Optimizing an antibody Fv against a DUF4258 domain-containing protein

The target is a bacterial DUF4258 domain-containing protein, with residues written here without a prefix: MRTEERGPIREEEVFEAIQVGEVIESYEDDKPYPSILVYGRTAQGRPLHLVCAYAEEEDLAIVITAYEPDPLRWIGYRERR

The starting Fv has heavy (H:) and light (L:) chains, each numbered sequentially: VH: QVQLQHSGGGLEQPGGSLRISCAASGFSFNTLIVSWVRQAPGKGLQWVSTIMIPLGFIHYADSVRGRFTVSRDTSKNMVYLQMNSLRVEDTALYYCVKGNQGKAFWGQGTLVTVSS VL: DIQMTQSPATLSVSPGETVTLSCRASQSVYGYYAWYRHKAGQAPMILVSGAPPGTSGAPARFSGSGYGTEFTLTITSLQSEDFAVYYCLQFYSPRRTFGQGTKVEVK

Modelled complex:
């Protein structure tokens, strides 16, 4: 099994991925906020998964975690194997 | 088949309110993004607002901020645009647009006319 | 807001010609741009997107190019339905902006 590392995910990359993002899972029971799993690509094509919650007072998604999805665990970066 | 159906347009006076809506049939809203775009008579396309996550992340054009409110009901596949404090310059054909820009689906539009 | 400036404002051409429309962003939008055709009485139709690249469903005669601040739409062999107004759009910013439009009209 091969681990692939492309360096730290930059904040700009997270924003870029959100702009084209698709919700692929929802976690309505997450605490302290409900959250969603978003798939999107960065401006330079890097595939990202983002776990997001919404901070209503800031009119902005709060990204809890971001990672590059493992193609061995994900079909087309959207469906779990 | 995906269909985006508009409703709720019509004639209103300045200072009045209208709510327009956009419904998707055949698919649920599974993307983060639904936008409202309008075209005033004789003018080009103007972005109005975007709702950007199931949790209500929303952006507005400066010309409508504080007067227009976008909301959605994902269980009914509905997106709403509440237009308050209407002005004559809000007269336009209003479109809802679903999806990212690679697969954007446009509704047929609904006419909002604001005149005294 | 990011300004999108289209040129030319109007283009007078004959059916069957090949044309190129231009759009310039006031700052980099990377590949986050799209081109639309808008015919009177119809909803705008997306032709090209830079993110993801290409389009699905648009006729093959439409192609887009560009990255960053400068974008083009090329239409080969203009058809009767192509005499319309064309808009570029940036969607890098949550605050989307359209260009002012380019009218393609019959000569």
């Amino acid at each position: 099994m091969r681990t692939e590392e492309r360096g730290p995910i930059r904040e700009e990359e997270v924003f870029e991925a959100i702009q084209v993002g698709e919700v692929i899972e929802s976690y309505e029971d997450d605490k302290p906020y409900p959250s969603i799993l978003v798939y999107g690509r960065t401006a330079q094509g890097r595939p990202l998964h983002l776990v997001c919650a919404y901070a209503e007072e800031e009119d902005l998604a709060i990204v809890i975690t971001a990672y590059e999805p493992d193609p061995l665990r994900w079909i087309g970066y959207r469906e779990r194997r | 088949q995906v269909q985006l159906q508009h409703s709720g347009g019509g004639l209103e006076q300045p200072g009045g309110s209208l709510r327009i809506s956009c419904a998707a049939s055949g698919f649920s809203f599974n993307t983060l993004i639904v936008s409202w775009v309008r075209q005033a008579p004789g003018k080009g396309l103007q972005w109005v607002s975007t709702i950007m996550i199931p949790l209500g992340f929303i952006h507005y054009a400066d010309s409508v901020r504080g007067r227009f409110t976008v909301s959605r009901d994902t269980s009914k596949n509905m997106v709403y645009l509440q237009m308050n404090s209407l002005r004559v310059e809000d007269t336009a054909l209003y479109y809802c647009v679903k999806g990212n820009q690679g697969k954007a689906f446009w509704g047929q539009g609904t006419l909002v006319t604001v005149s005294s | 807001d990011i300004q999108m400036t289209q040129s030319p404002a109007t283009l007078s051409v004959s059916p069957g010609e090949t044309v190129t429309l231009s759009c310039r962003a006031s700052q980099s939008v990377y590949g986050y741009y799209a081109w639309y055709r808008h015919k009177a009485g119809q909803a705008p139709m997306i032709l090209v997107s830079g993110a993801p690249p290409g389009t699905s469903g648009a006729p093959a005669r439409f192609s887009g190019s560009g990255y960053g601040t400068e974008f083009t739409l090329t239409i080969t062999s203009l058809q009767s339905e192509d005499f319309a107004v064309y808009y570029c759009l940036q969607f890098y910013s949550p605050r989307r902006t359209f260009g002012q439009g380019t009218k393609v009209e019959v000569k």

All structures and binding effects described here are inferred by computation rather than observed in experiments.

Round 1 applies H:p.Leu55Trp + H:p.Ile58His + L:p.Phe91Met + L:p.Tyr92Gln to the starting design, the first baseline. Neither heavy-chain residue has a steady target contact. In CDR-L3, L:Phe91 grazes Gln19 and Val20, while L:Tyr92 packs against Glu16 and hydrogen bonds to it and, through its backbone, to Gln19. The combination is predicted to weaken binding and yields no reliable pose. Losing the tyrosine ring beside Glu16 is one possible cause.

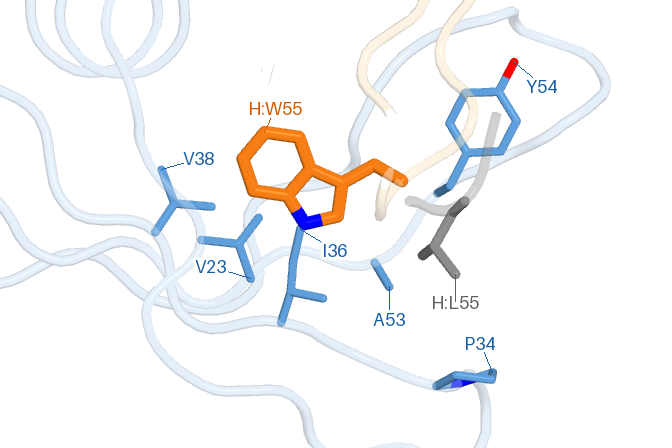
H:p.Leu55Trp near Val23, Ile36 and Tyr54, with the old side chain gray, the new one orange and target residues blue. Throughout, dashed lines are the polar contacts of just the one model drawn; some don't hold up in repeat predictions, and the text doesn't count them.

Round 2 tests H:p.Ile33Pro + H:p.Pro54Glu + H:p.Leu55Val + L:p.Ala51Val. H:Ile33 rests on Gln19 and H:Pro54 on Ile36, while H:Leu55 has no steady partner and L:Ala51 skims Val20. Predicted affinity decreases, and the binding mode is unresolved. A carboxylate beside hydrophobic Ile36 or a proline constraining CDR-H1 could be responsible.

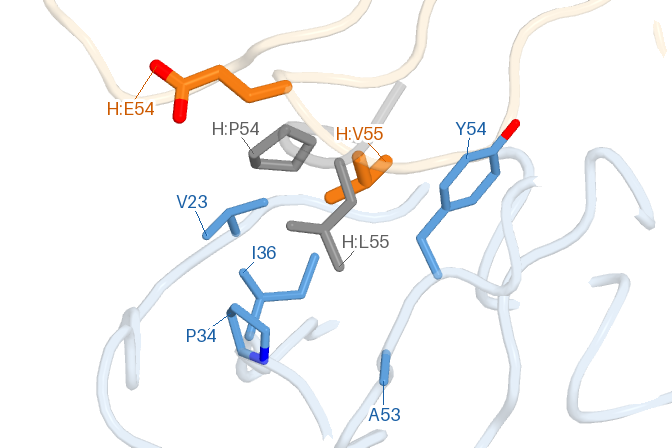
H:p.Leu55Val and H:p.Pro54Glu near Val23, Ile36 and Tyr54.

Round 3 introduces H:p.Ile53Val + L:p.Pro94Arg. The original residues only brush Ala61 and Gln19, respectively. This pair is favored by the calculation and becomes the baseline. H:Val53 still just reaches Ala61, but L:Arg94 packs on Phe15, and the L:Phe91 backbone gains a hydrogen bond to Gln19. Arginine's long, flat-tipped side chain suits an aromatic surface, which may explain the gain, although neither mutation is tested alone.

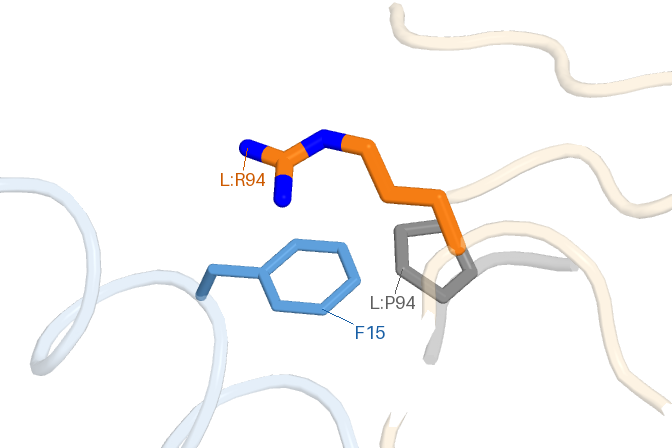
L:p.Pro94Arg beside Phe15.

Round 4 combines L:p.Tyr32Phe + L:p.Arg94Tyr. In CDR-L1, L:Tyr32 hydrogen bonds to the backbones of Glu16, Arg41 and Ala43 and packs against Glu16, Gln19, Val20 and Ala43. L:Arg94 lies on Phe15. The mutations are predicted to destabilize the complex, and no dependable pose emerges. Phenylalanine keeps the ring but lacks the hydroxyl, so lost hydrogen bonding is a plausible cause, though the second mutation may contribute.

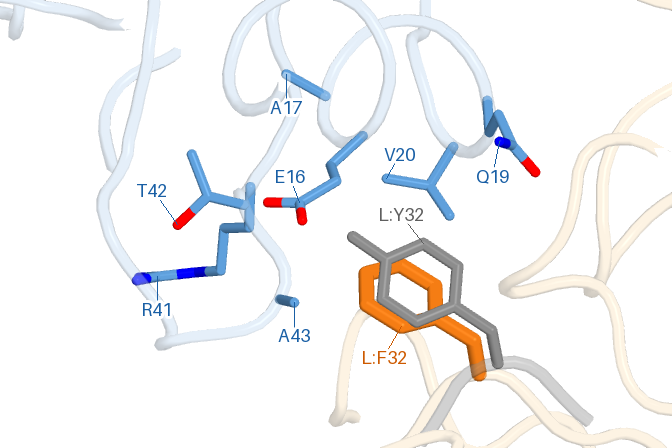
L:p.Tyr32Phe among Glu16, Val20, Arg41 and Ala43.

Round 5 makes the single mutation L:p.Tyr32Ala, at the residue that links the Glu16 helix to the Arg41–Ala43 segment. Predicted affinity decreases sharply, and the Fv cannot be placed with confidence. A methyl group can neither fill this space nor hydrogen bond to its walls, suggesting that the position needs both reach and a polar tip.

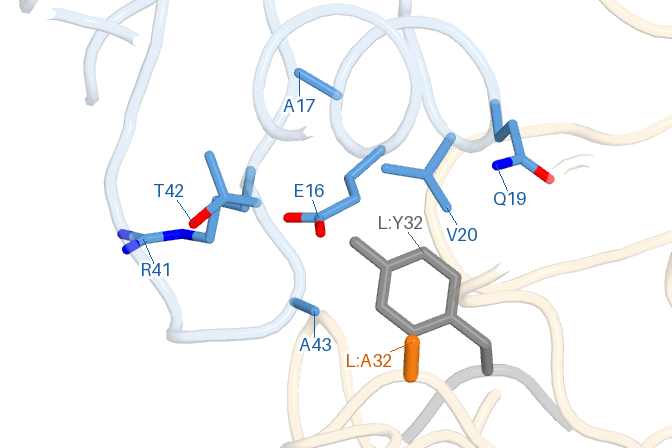
L:p.Tyr32Ala among Glu16, Gln19, Val20 and Ala43.

Round 6 pairs H:p.Leu55Phe + L:p.Arg94Asn. In the current baseline, H:Leu55 of CDR-H2 packs on Phe15 and Ile18, and L:Arg94 also touches Phe15. The calculation strongly disfavors the variant and gives no trustworthy pose. A rigid ring may fit poorly in place of leucine, and asparagine may be too short to cover Phe15.

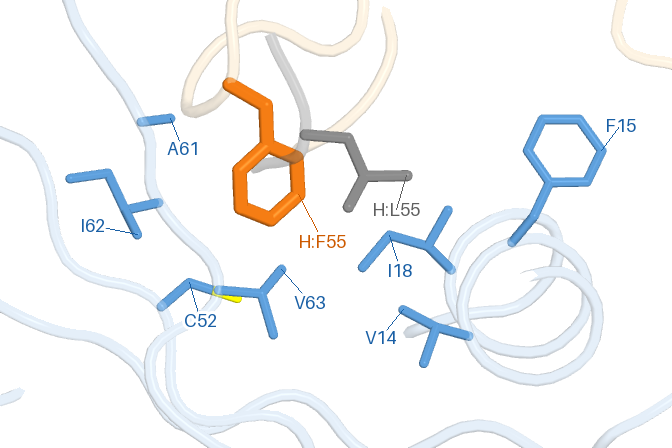
H:p.Leu55Phe near Phe15, Ile18 and Val63.

In round 7, H:p.Leu55Gly + L:p.Ala51Arg replaces the leucine on Phe15 and Ile18 and the CDR-L2 alanine at the edge of Val20. Binding is predicted to weaken greatly, with no settled orientation. Glycine offers no side chain to the hydrophobic patch, while arginine may crowd Val20, so either could account for the loss.

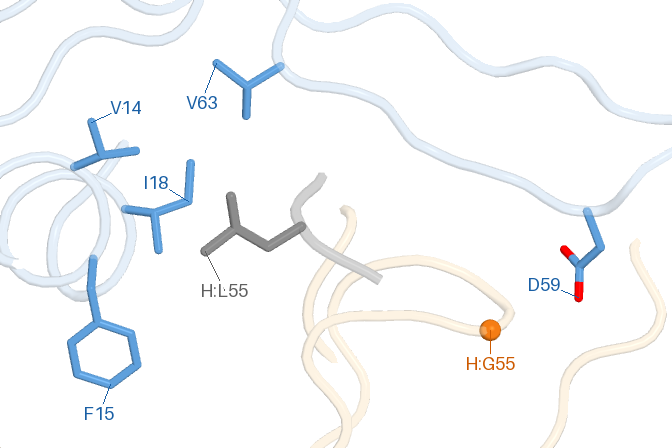
H:p.Leu55Gly near Phe15, Ile18 and Val63.

Round 8 examines H:p.Pro54Thr + L:p.Tyr32Asn. H:Pro54 now contacts Ile18 and Cys52, and L:Tyr32 holds its network around Glu16, Arg41 and Ala43. The pair is predicted to destabilize the complex severely, leaving the pose uncertain. Asparagine can donate hydrogen bonds but is probably too short to reach the same backbone groups. Threonine also adds polarity to a nonpolar site.

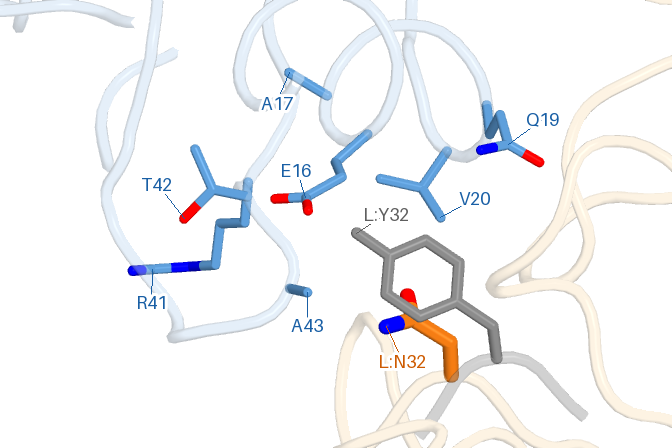
L:p.Tyr32Asn among Glu16, Arg41, Thr42 and Ala43.

Round 9 brings in H:p.Gly56Lys + L:p.Phe91Pro. H:Gly56 makes glancing contact with Ala61, and the L:Phe91 backbone hydrogen bonds to Gln19. Predicted affinity decreases substantially, without a reliable structure to inspect. Proline restricts backbone geometry and replacing glycine removes flexibility, so either loop might be distorted.

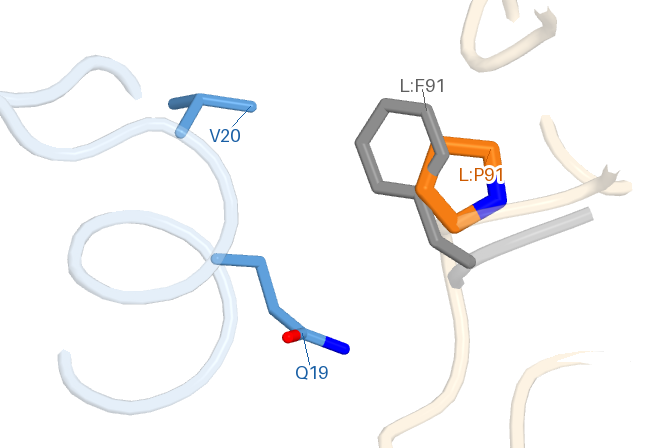
L:p.Phe91Pro beside Gln19 and Val20.

Round 10 tests H:p.Leu32Ile + H:p.Ile33Leu + H:p.Leu55Asn + L:p.Phe91Val. H:Leu32 of CDR-H1 covers Gly21, Glu22, Val23 and Val38, and H:Ile33 lightly touches Ile18 and Gln19. H:Leu55 meets Phe15 and Ile18, while L:Phe91 has its backbone bond to Gln19. The set is heavily disfavored by the calculation, which finds no convincing pose. A polar amide on the Phe15 patch is one suspect, and altered branching in CDR-H1 is another.

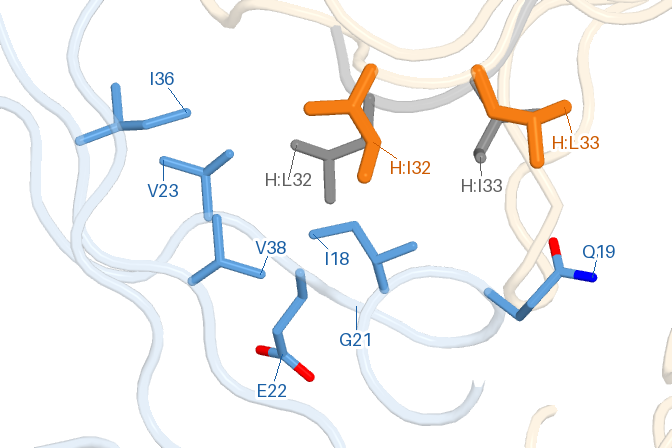
H:p.Leu32Ile and H:p.Ile33Leu near Gln19, Gly21, Val23 and Val38.

Round 11 applies H:p.Leu32Asp + H:p.Asn100Met. The leucine sits on the surface around Val23 and Val38, and H:Asn100 of CDR-H3 hydrogen bonds to the Gln19 backbone. These mutations are predicted to weaken binding markedly, and the pose is undetermined. Aspartate would place a negative charge against valines and near Glu22, while methionine cannot reproduce the amide's hydrogen bond.

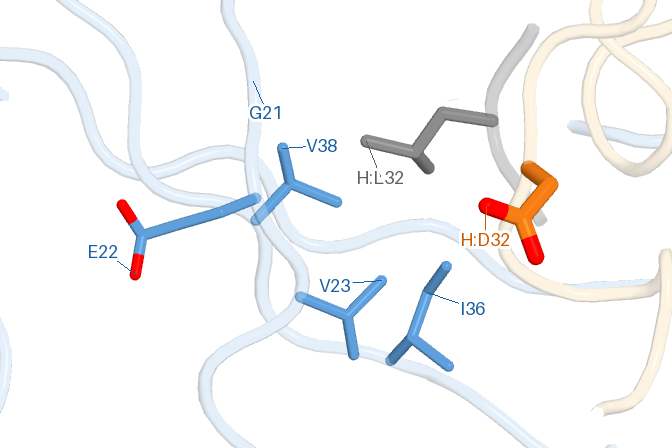
H:p.Leu32Asp near Glu22, Val23 and Val38.

Round 12 combines H:p.Phe29Tyr + H:p.Leu55Trp. H:Phe29 packs against Pro34, Ile36 and Tyr54, and H:Leu55 against Phe15 and Ile18. Predicted affinity decreases, and no binding mode is well supported. The added hydroxyl may lack a partner, or tryptophan may be too bulky for the site.

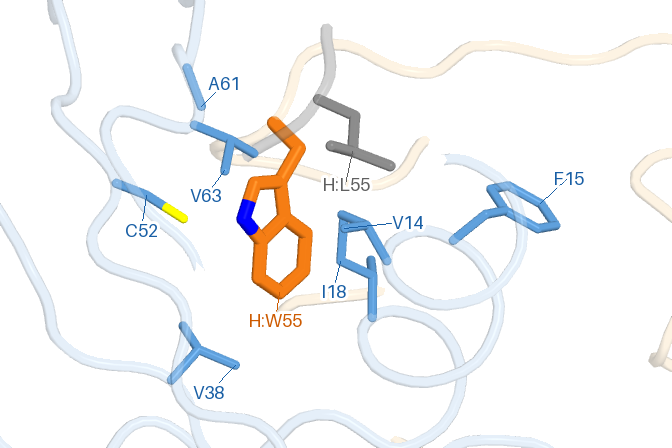
H:p.Leu55Trp near Phe15, Ile18, Cys52 and Val63.

Round 13 introduces L:p.Tyr32Arg + L:p.Arg96Ile. L:Tyr32 bonds to the backbones of Glu16, Arg41 and Ala43, and L:Arg96 hydrogen bonds to Gln19. The pair is predicted to strengthen binding and is carried forward. L:Arg32 bonds to the backbones of Glu16, Arg41 and Thr42, adds a hydrogen bond to Gln19, and packs on Glu16, Val20 and Ala43. L:Ile96 has no steady contact, while L:Tyr30 gains packing on Gln44 and L:Tyr92 on Ala43. Arginine, like tyrosine, combines length with a hydrogen-bond donor at its tip, which phenylalanine, alanine and asparagine do not. That probably explains the fit, although its share of the gain is not isolated.

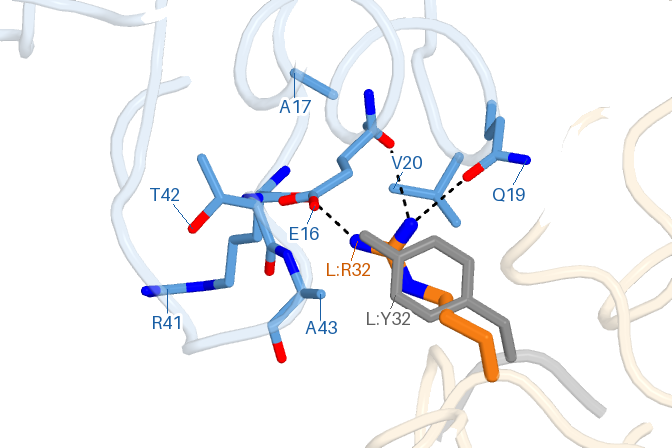
L:p.Tyr32Arg among Glu16, Gln19, Arg41 and Thr42.

Round 14 makes the single mutation H:p.Pro54Leu, at a proline that contacts Cys52 in this baseline. Leucine is predicted to stabilize the complex and is retained. It packs on both Ile18 and Cys52. Elsewhere, L:Phe91 gains packing on Gln19 and L:Ser93 loses a backbone hydrogen bond to it. A longer nonpolar side chain probably fills the space between the target's helix and sheet better, consistent with the poorer predictions for variants containing glutamate or threonine here.

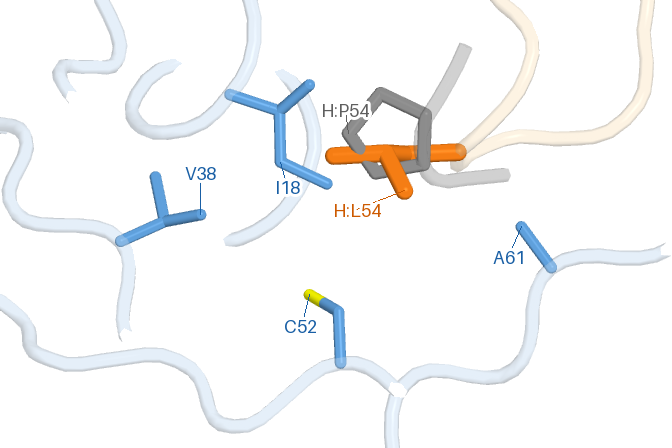
H:p.Pro54Leu near Ile18, Val38, Cys52 and Ala61.

Round 15 pairs H:p.Phe29Val + L:p.Gly54Arg. H:Phe29 now lies on Gly21 and Val23, and L:Gly54 of CDR-L2 has no steady partner. The calculation disfavors this variant. H:Val29 keeps only Val23, and L:Arg54 makes no lasting contact. L:Pro53 gains packing on Val20, but L:Phe91 loses its packing on Gln19. Reduced coverage by the smaller valine may underlie the decline.

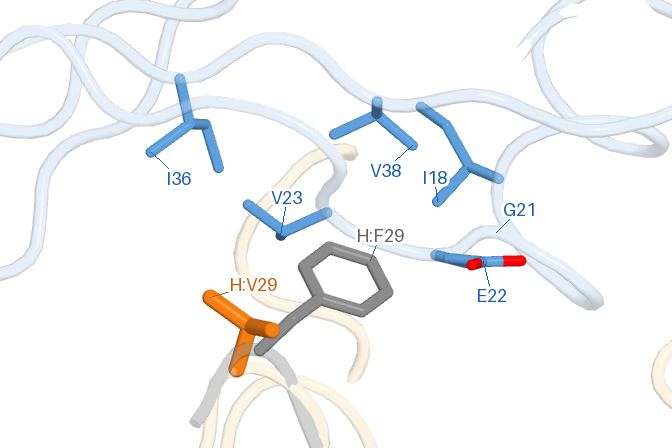
H:p.Phe29Val near Gly21, Val23 and Ile36.

Round 16 tests H:p.Asn30Pro + H:p.Met52Tyr + L:p.Pro52Ser + L:p.Gly54Arg. Of the original residues, only H:Met52 has steady contacts, with Phe15 and Gln19. Predicted affinity increases, and all four mutations are kept. H:Pro30 packs on Val23 and Tyr54, H:Tyr52 packs on Phe15, and L:Ser52 has no steady partner. H:Leu54 extends to Ala61 and Ile62 and framework H:Thr74 hydrogen bonds to the Glu56 backbone, while L:Phe91 loses packing on Gln19. L:Arg54 lies against Arg78, a pairing of like charges that does not readily explain a gain. Broader hydrophobic packing may outweigh it, but no single mutation can be credited.

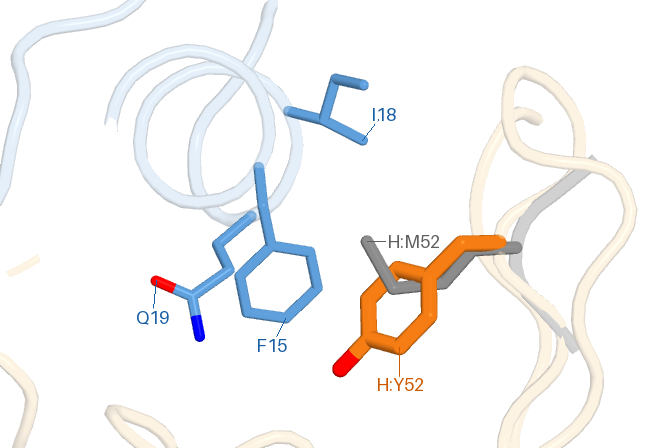
H:p.Met52Tyr near Phe15, Ile18 and Gln19.

The best design carries the mutations of rounds 3, 13, 14 and 16, and has a confidently modelled interface and far higher predicted affinity than the start: VH: QVQLQHSGGGLEQPGGSLRISCAASGFSFPTLIVSWVRQAPGKGLQWVSTIYVLLGFIHYADSVRGRFTVSRDTSKNMVYLQMNSLRVEDTALYYCVKGNQGKAFWGQGTLVTVSS VL: DIQMTQSPATLSVSPGETVTLSCRASQSVYGRYAWYRHKAGQAPMILVSGASPRTSGAPARFSGSGYGTEFTLTITSLQSEDFAVYYCLQFYSRRITFGQGTKVEVK

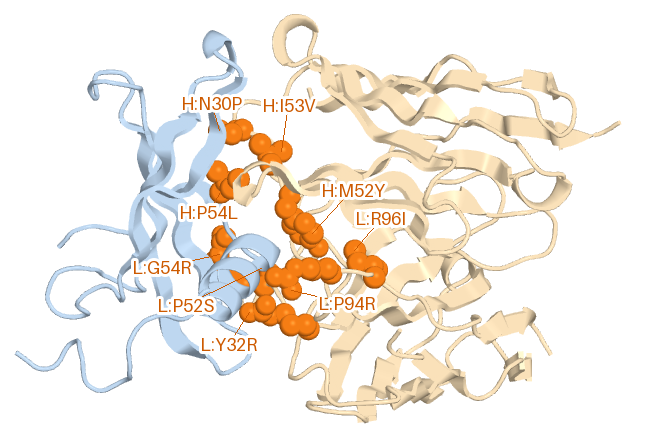
The final complex, with the target pale blue, the binder pale orange and side chains that differ from the start as orange spheres.

The predictions favor a binder that covers the target's hydrophobic surface and hydrogen bonds around the end of its Glu12–Val20 helix. For the surface, they favor leucine at H:54, against Ile18, Cys52 and Ala61–Val63, and at H:55, against Phe15 and Ile18. H:Pro30 and H:Leu32 extend this nonpolar cover to Val23, Ile36 and Tyr54, while H:Tyr52 and L:Arg94 add packing on Phe15.

For the helix end, the predictions favor a long hydrogen-bond donor at L:32, arginine or tyrosine, reaching the Glu16 and Arg41 backbones. The amide of H:Asn100 engages the Val20 and Gly21 backbones, the main chain of L:Phe91 and L:Tyr92 engages Gln19, and L:Tyr30 rests on Ala43 and Gln44. The final model also has salt bridges from L:Arg94 to Glu12 and from H:Arg72 to Asp59.

The calculations argue against short or purely nonpolar residues at L:32, polar or acidic residues at H:32 and H:54, proline at L:91, and replacement of H:Leu55. Only L:p.Tyr32Ala and H:p.Pro54Leu are tested alone, so the other preferences remain inferences from combined mutations.